# Fitting a two-helix minibinder to C factor

The surface covered here belongs to C factor, a cell-cell signaling protein from Gammaproteobacteria. It is built from loops and short helices, mixing exposed backbone with aromatic, aliphatic and charged side chains. A 71-residue minibinder lays two helices across it. Nothing was measured: every structure and outcome below is a computer prediction.

Target: MKILVAGGTGGIGQALIAEILQEIPDAEVHATFFRSVPDINLQDDSVHWHPSDLTDAESVKKLSDLVGPVDWVINAVGMLHTLTQMPEKSITQVNPEFFLKTVEANVLPTLLLARYFMDAFKGSDSARFVALSARVGSISDNRLGGWYSYRASKAALNMILKTLSIEWQRKLPKGCVVAIHPGTVDTRLSEPFQKNVPSDKLFSPRVSAGQILHVIRRLNPDQSGQFLAFDGSVIDW

Starting binder: QQYLSIDQEVALDAFMQQAQEAYVRFEERLRRAGHHHGHGRFSDDEEEAIDEFRDELFDEVQDFYRSLLNQ

The two are predicted to dock like this:
Amino acid sequence: MKILVAGGTGGIGQALIAEILQEIPDAEVHATFFRSVPDINLQDDSVHWHPSDLTDAESVKKLSDLVGPVDWVINAVGMLHTLTQMPEKSITQVNPEFFLKTVEANVLPTLLLARYFMDAFKGSDSARFVALSARVGSISDNRLGGWYSYRASKAALNMILKTLSIEWQRKLPKGCVVAIHPGTVDTRLSEPFQKNVPSDKLFSPRVSAGQILHVIRRLNPDQSGQFLAFDGSVIDW
Amino acid sequence: QQYLSIDQEVALDAFMQQAQEAYVRFEERLRRAGHHHGHGRFSDDEEEAIDEFRDELFDEVQDFYRSLLNQ
């Protein structure tokens, strides 16, 4: 079984690799990094590391050629941030350059992975294409507004995954394409906004990765085109 | 420093969900206090209060975002 984890040096990416190696010991694991070099403790001989710019089509094409036939592709790349632009509070704060960079960073990796790994999945009986998404990208859940660039980028990611799932129904009928919301953390707002605030708890990348892996292993083709939470429940788009 | 980790993204998404819950509760409170009948548009004073509450929520979100960058 061959598995690619894109964004393998992030917290969930590292944890997914560790969970896969533990739970699927016969898996051939490939992972990508770009700007962050893998920690020496993560350079396990059983993991094939690839330097790849996932926003560059030629880089992703080379990655697909090097990896070859694959069963799972999991995109765990984090989001773009900058020190000079905060997420928008209102429409008047929209900056076109920030918007385009946000879409490039958050959407293009998934789109290019889907494009260049299409042939790599054809030999698999259990093909899975998974991208980590966010609840703020749900159109039906949006009550607060704001964050135009980030929300739009995650909604575009969700639409790409849905569209891909429709194509896979014909071309890879045993496969499954999903967006997964990787988890939640109980964070605390300041006093004037709180009501019955629960205890703080820290996000655990290892617990989240275990939950995500459990969801991915139990996927069937009937779930293709869904937006799933880490517990396997469906989130409205 | 061009990317948050996925861990930081998860924390940020969770914070936004809590901000949204606070916003929804605030809006419901205004409807009960000012609009006993539960429908219709807010008054100009109520709209101003909503705008102020939203702006303060987004200030909290920005402060949280900055705290993630300083880790």

Each design mutates the incumbent, the best binder so far. Mutations always refer to the binder.

## The first helix and its partners

The first design is Q20E, and the modelled interface improves. In the first helix, binder Q20 hydrogen-bonds to the backbone of target D141, R143 and L144. Glutamate keeps the L144 bond and forms a salt bridge with target R151. That charge pairing probably helps, though the whole pose also shifts, bringing binder M16 against target P87 and Y150. Q20E becomes the incumbent.

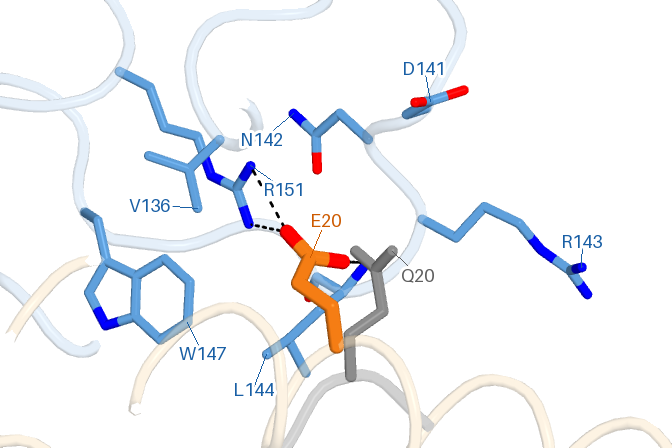
Q20E near target R143, L144 and R151, with the old side chain in gray, the new one in orange and target residues in blue. Each close-up shows one of several predicted models, with close polar atoms joined by dashes; the text goes by what most predictions agree on, which may be fewer bonds.

With E9K, E20M and F58P, predicted binding is much weaker, and no reliable pose emerges. Any of them could be responsible. Lysine puts a positive charge where binder E9 paired with target K154, methionine cannot form the R151 salt bridge, and proline replaces a well-packed ring while probably disrupting the second helix.

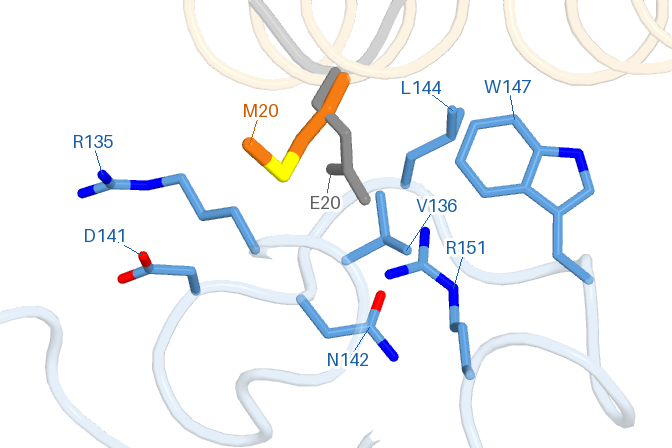
E20M, laid onto the incumbent's pose, near target L144, W147 and R151.

The combination Q1D, D7E and M16S is computed to be unfavorable. Binder D1 gains a salt bridge to target K101, but the longer E7 loses aspartate's hydrogen bonds to the backbone of target G11 and I12. Of methionine's partners, target P87, V136, W147 and Y150, serine reaches only W147. The pose moves too, so the cost is hard to assign.

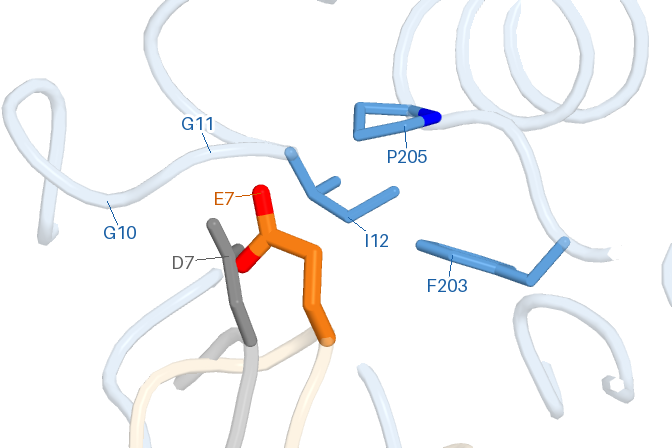
D7E beside target G11, I12, F203 and P205.

A19Y makes the modelled interface deteriorate. Binder A19 only grazes target L144, W147 and F193. Tyrosine reaches target P192 and hydrogen-bonds to the F193 backbone, while binder Q18 loses its contact with F193. The ring may be too bulky to fit without disturbing its neighbors.

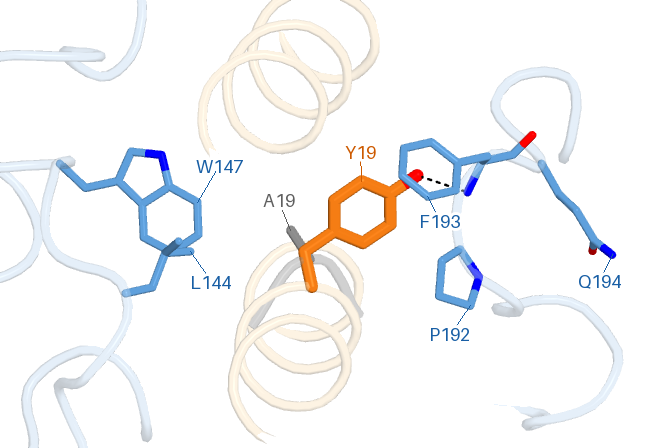
A19Y among target L144, W147, P192 and F193.

## Where both helices meet the target

Next come R25K, V61I and Y65E, and predicted binding is far weaker. Binder position 25 has little target contact either way. In the second helix, I61 lies against target P87 instead of W147, and binder M16 loses P87 and Y150. E65 retains tyrosine's partners, target M86 and P87, but sets a charge against their nonpolar side chains. Crowding and the charge are both plausible causes.

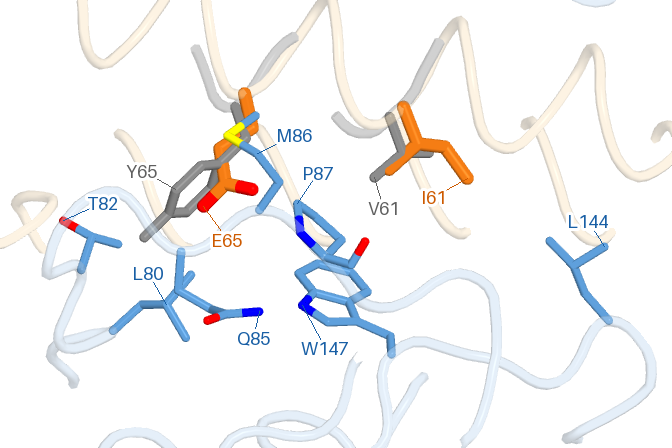
Y65E and V61I near target M86, P87 and W147.

E9F, Y23T and R54M together are computed to be strongly unfavorable, leaving no trustworthy pose to inspect. In the incumbent, binder E9 hydrogen-bonds to target M79 and Y150, Y23 rests on target R143 and L144, and R54 bonds to the L144 backbone. A rigid ring might fit poorly at 9, and threonine offers less packing surface at 23, but neither is tested alone.

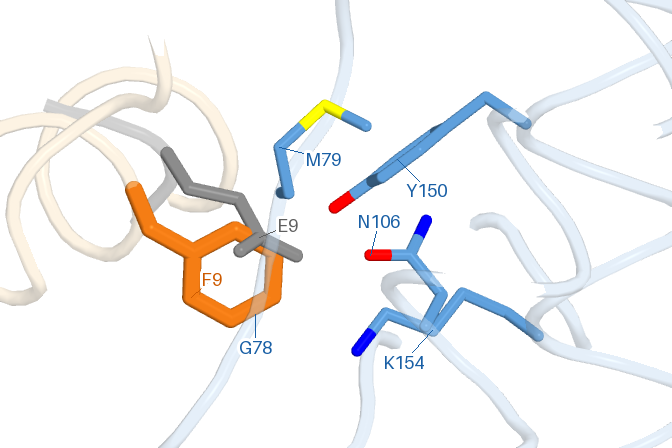
E9F near target G78, M79, Y150 and K154.

Q62N leaves the modelled interface about as good as before. The shorter amide, on the second helix, still touches target M86 and hydrogen-bonds to the P87 backbone. It gives up packing on target K89 and a hydrogen bond to target Q93, which therefore look dispensable.

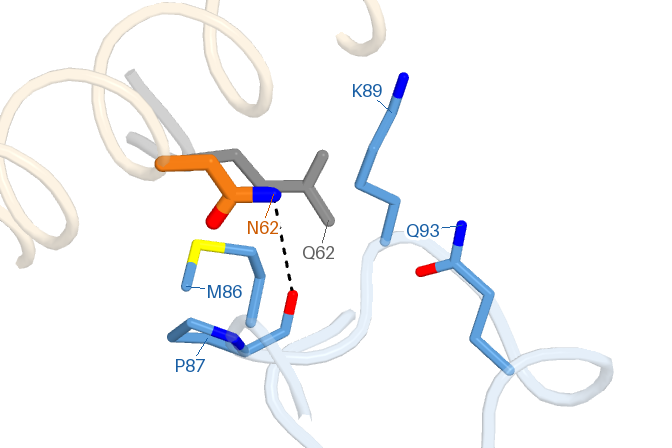
Q62N beside target M86, P87, K89 and Q93.

For S5N, F15A and Q17D, predicted binding is essentially unchanged. Binder N5 just brushes target G78. Alanine at 15 keeps target F193 but loses K195 and L202, and D17 loosens its hold on target R135. New packing elsewhere, including binder V10 against target I12, may compensate.

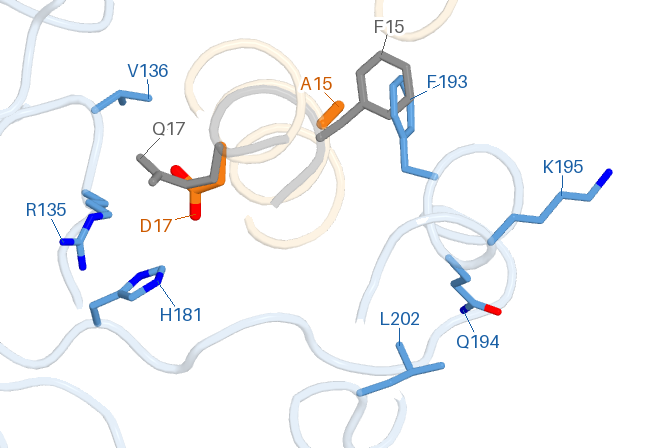
Q17D and F15A with target R135, F193, K195 and L202.

## The N-terminal end and the glycine-rich loop

Y3W is computed to be neutral. In the binder's opening loop, tryptophan stays against target L80 and H81 and trades target R35 for M79 and K101. Either aromatic ring seems to serve.

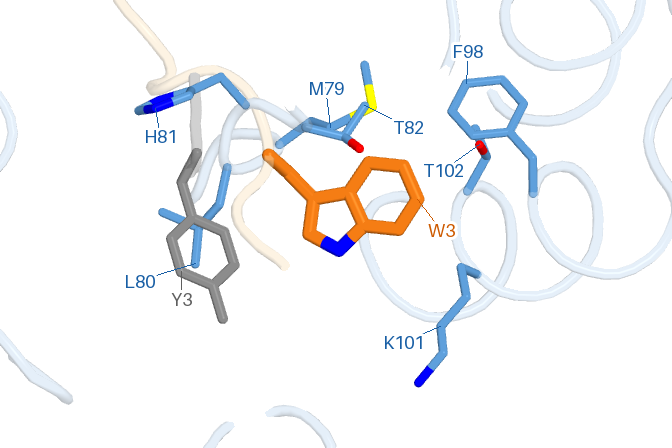
Y3W near target M79, L80, H81 and K101.

With D7L, predicted binding is weaker. Binder D7 hydrogen-bonds to the backbone of target G11 and I12, where a glycine-rich loop enters a helix. Such sites typically expose amide groups to a side-chain oxygen. Leucine has none to offer and makes only glancing contact with target G11 and P205.

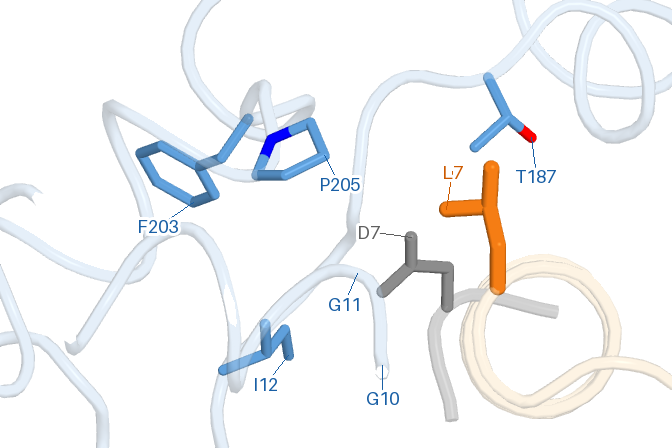
D7L facing target G11, I12, F203 and P205.

D7T, by contrast, holds the modelled interface level. Threonine keeps a hydrogen bond to the target G11 backbone and packs against target F203 and P205. Taken with leucine and glutamate, this suggests that a short polar side chain matters more than negative charge. The incumbent retains aspartate.

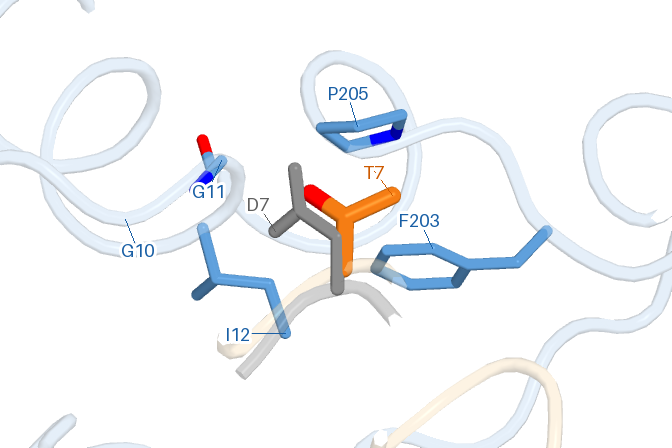
D7T facing target G11, I12, F203 and P205.

The modelled interface deteriorates sharply with I6L, M16I and Y23E. Binder L6 keeps most of isoleucine's contacts, exchanging target G10 for A76. I16 no longer reaches target P87 or Y150, and E23 loses tyrosine's packing on target R143 and L144 without finding a steady partner. Those losses are the likelier causes, though they cannot be separated.

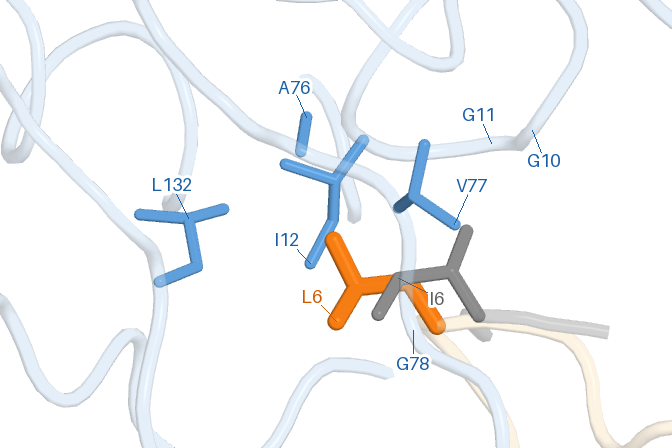
I6L among target G10, I12, A76, G78 and L132.

## The second helix and the neighboring loops

V61L is computed to be unfavorable. Leucine touches target W147 just as valine does, but the surroundings change: binder M16 loses target P87, and binder D55 loses its salt bridge to target K89. Both losses also occur in the V61I design, suggesting that a larger residue here upsets the fit.

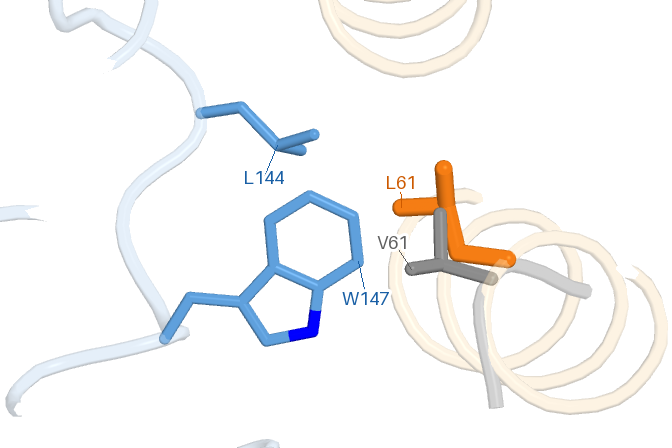
V61L beside target L144 and W147.

Predicted binding hardly changes with Q62E. Glutamate gives up hydrogen bonds to target P87 and Q93 and forms a salt bridge with target K89, while binder D55 loses its own. The lysine appears simply to swap partners, and the incumbent keeps Q62.

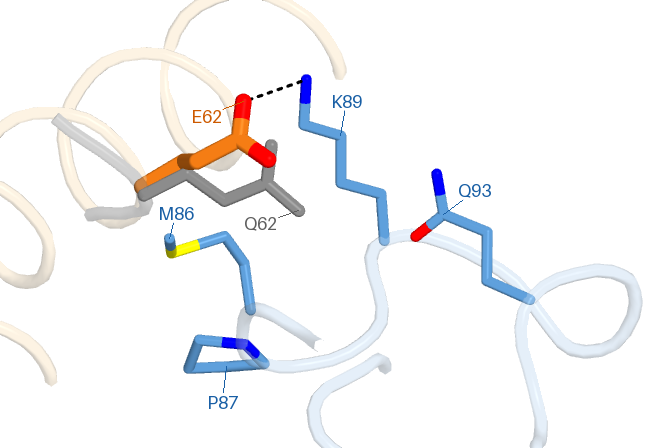
Q62E beside target M86, P87, K89 and Q93.

With E9M, R54Q and Y65M, the modelled interface improves. Binder M9 gives up glutamate's hydrogen bonds and its salt bridge to target K154, keeps packing on target G78, M79 and Y150, and adds L80. M65 holds target M86 and P87 and extends to L80 and T82. Q54 stays against target L144 without arginine's backbone bond. Flexible, nonpolar methionines may suit the surface around L80, but no single mutation can be credited. All three carry forward into the new incumbent.

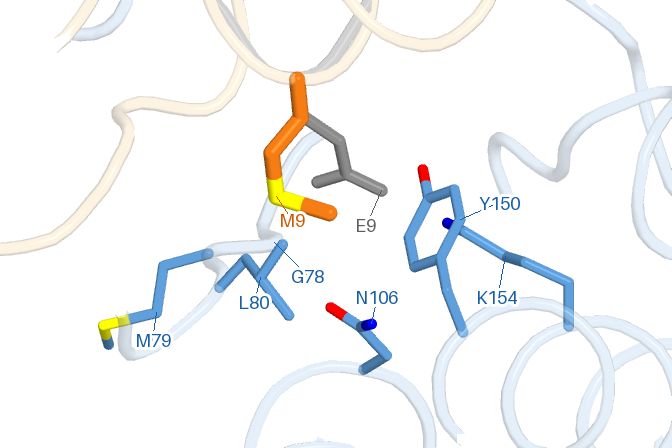
E9M near target G78, M79, L80, Y150 and K154.

F58Y is computed to be neither favorable nor unfavorable. The binder's ring still lies against target K89 and the stretch from L144 to W147, and the hydroxyl adds hydrogen bonds to the L144 and G146 backbone. These may only repay the cost of removing water from the hydroxyl. Phenylalanine stays.

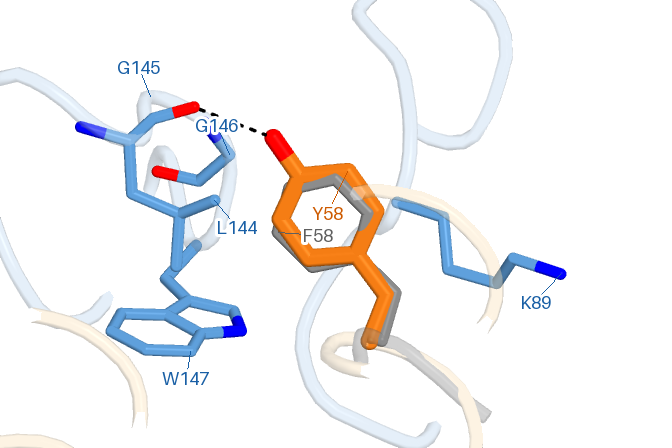
F58Y against target K89, L144, G146 and W147.

Combining I6M, F15A and Q54R gives weaker predicted binding. Binder M6 moves from target I12 and G78 to G10 and V77, A15 again loses target K195 and L202, and R54 regains its bond to the target L144 backbone. Binder D7 and V10 both lose target F203. F15A appeared earlier in a neutral design and R54 in earlier incumbents, which casts suspicion on I6M without isolating it.

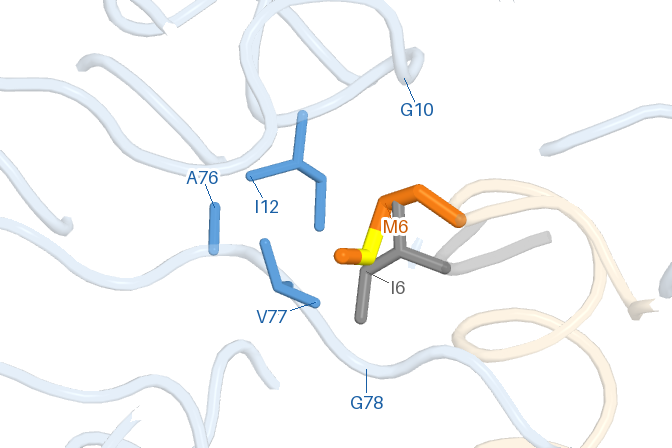
I6M near target G10, I12, V77 and G78.

## What the surface asks of a binder

The best design overall carries Q20E, E9M, R54Q and Y65M. Its modelled interface is confidently predicted and greatly improved over the start.

Final binder: QQYLSIDQMVALDAFMQQAEEAYVRFEERLRRAGHHHGHGRFSDDEEEAIDEFQDELFDEVQDFMRSLLNQ

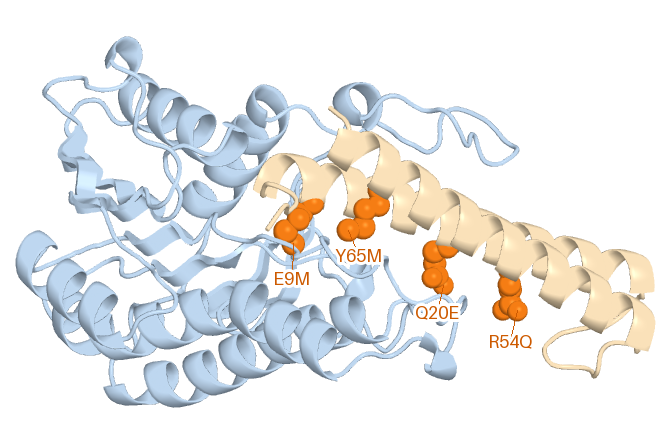
The final complex, with the target in pale blue, the binder in pale orange and side chains that differ from the start as orange spheres.

The predictions favor glutamate at binder position 20, opposite target R151, and a short hydrogen-bonding residue, aspartate or threonine, at 7, against the target G11 backbone. They favor small side chains at binder 19 and 61, where alanine and valine outperform bulkier replacements near target F193 and W147.

Evidence from combined mutations is less certain. It points to methionines at binder 9 and 65 around target L80, methionine at 16 spanning target P87 to Y150, isoleucine at 6 against target I12, and tyrosine at 23 on target R143 and L144. Binder 58 takes phenylalanine or tyrosine equally well, and positions 3 and 62 tolerate conservative swaps.

The predictions argue against leucine at binder 7, added bulk at 19 or 61 and, more tentatively, proline at 58, lysine or phenylalanine at 9, and glutamate at 23 or 65. On this surface, an extra hydrogen bond or salt bridge is worth pursuing mainly when the surrounding packing survives.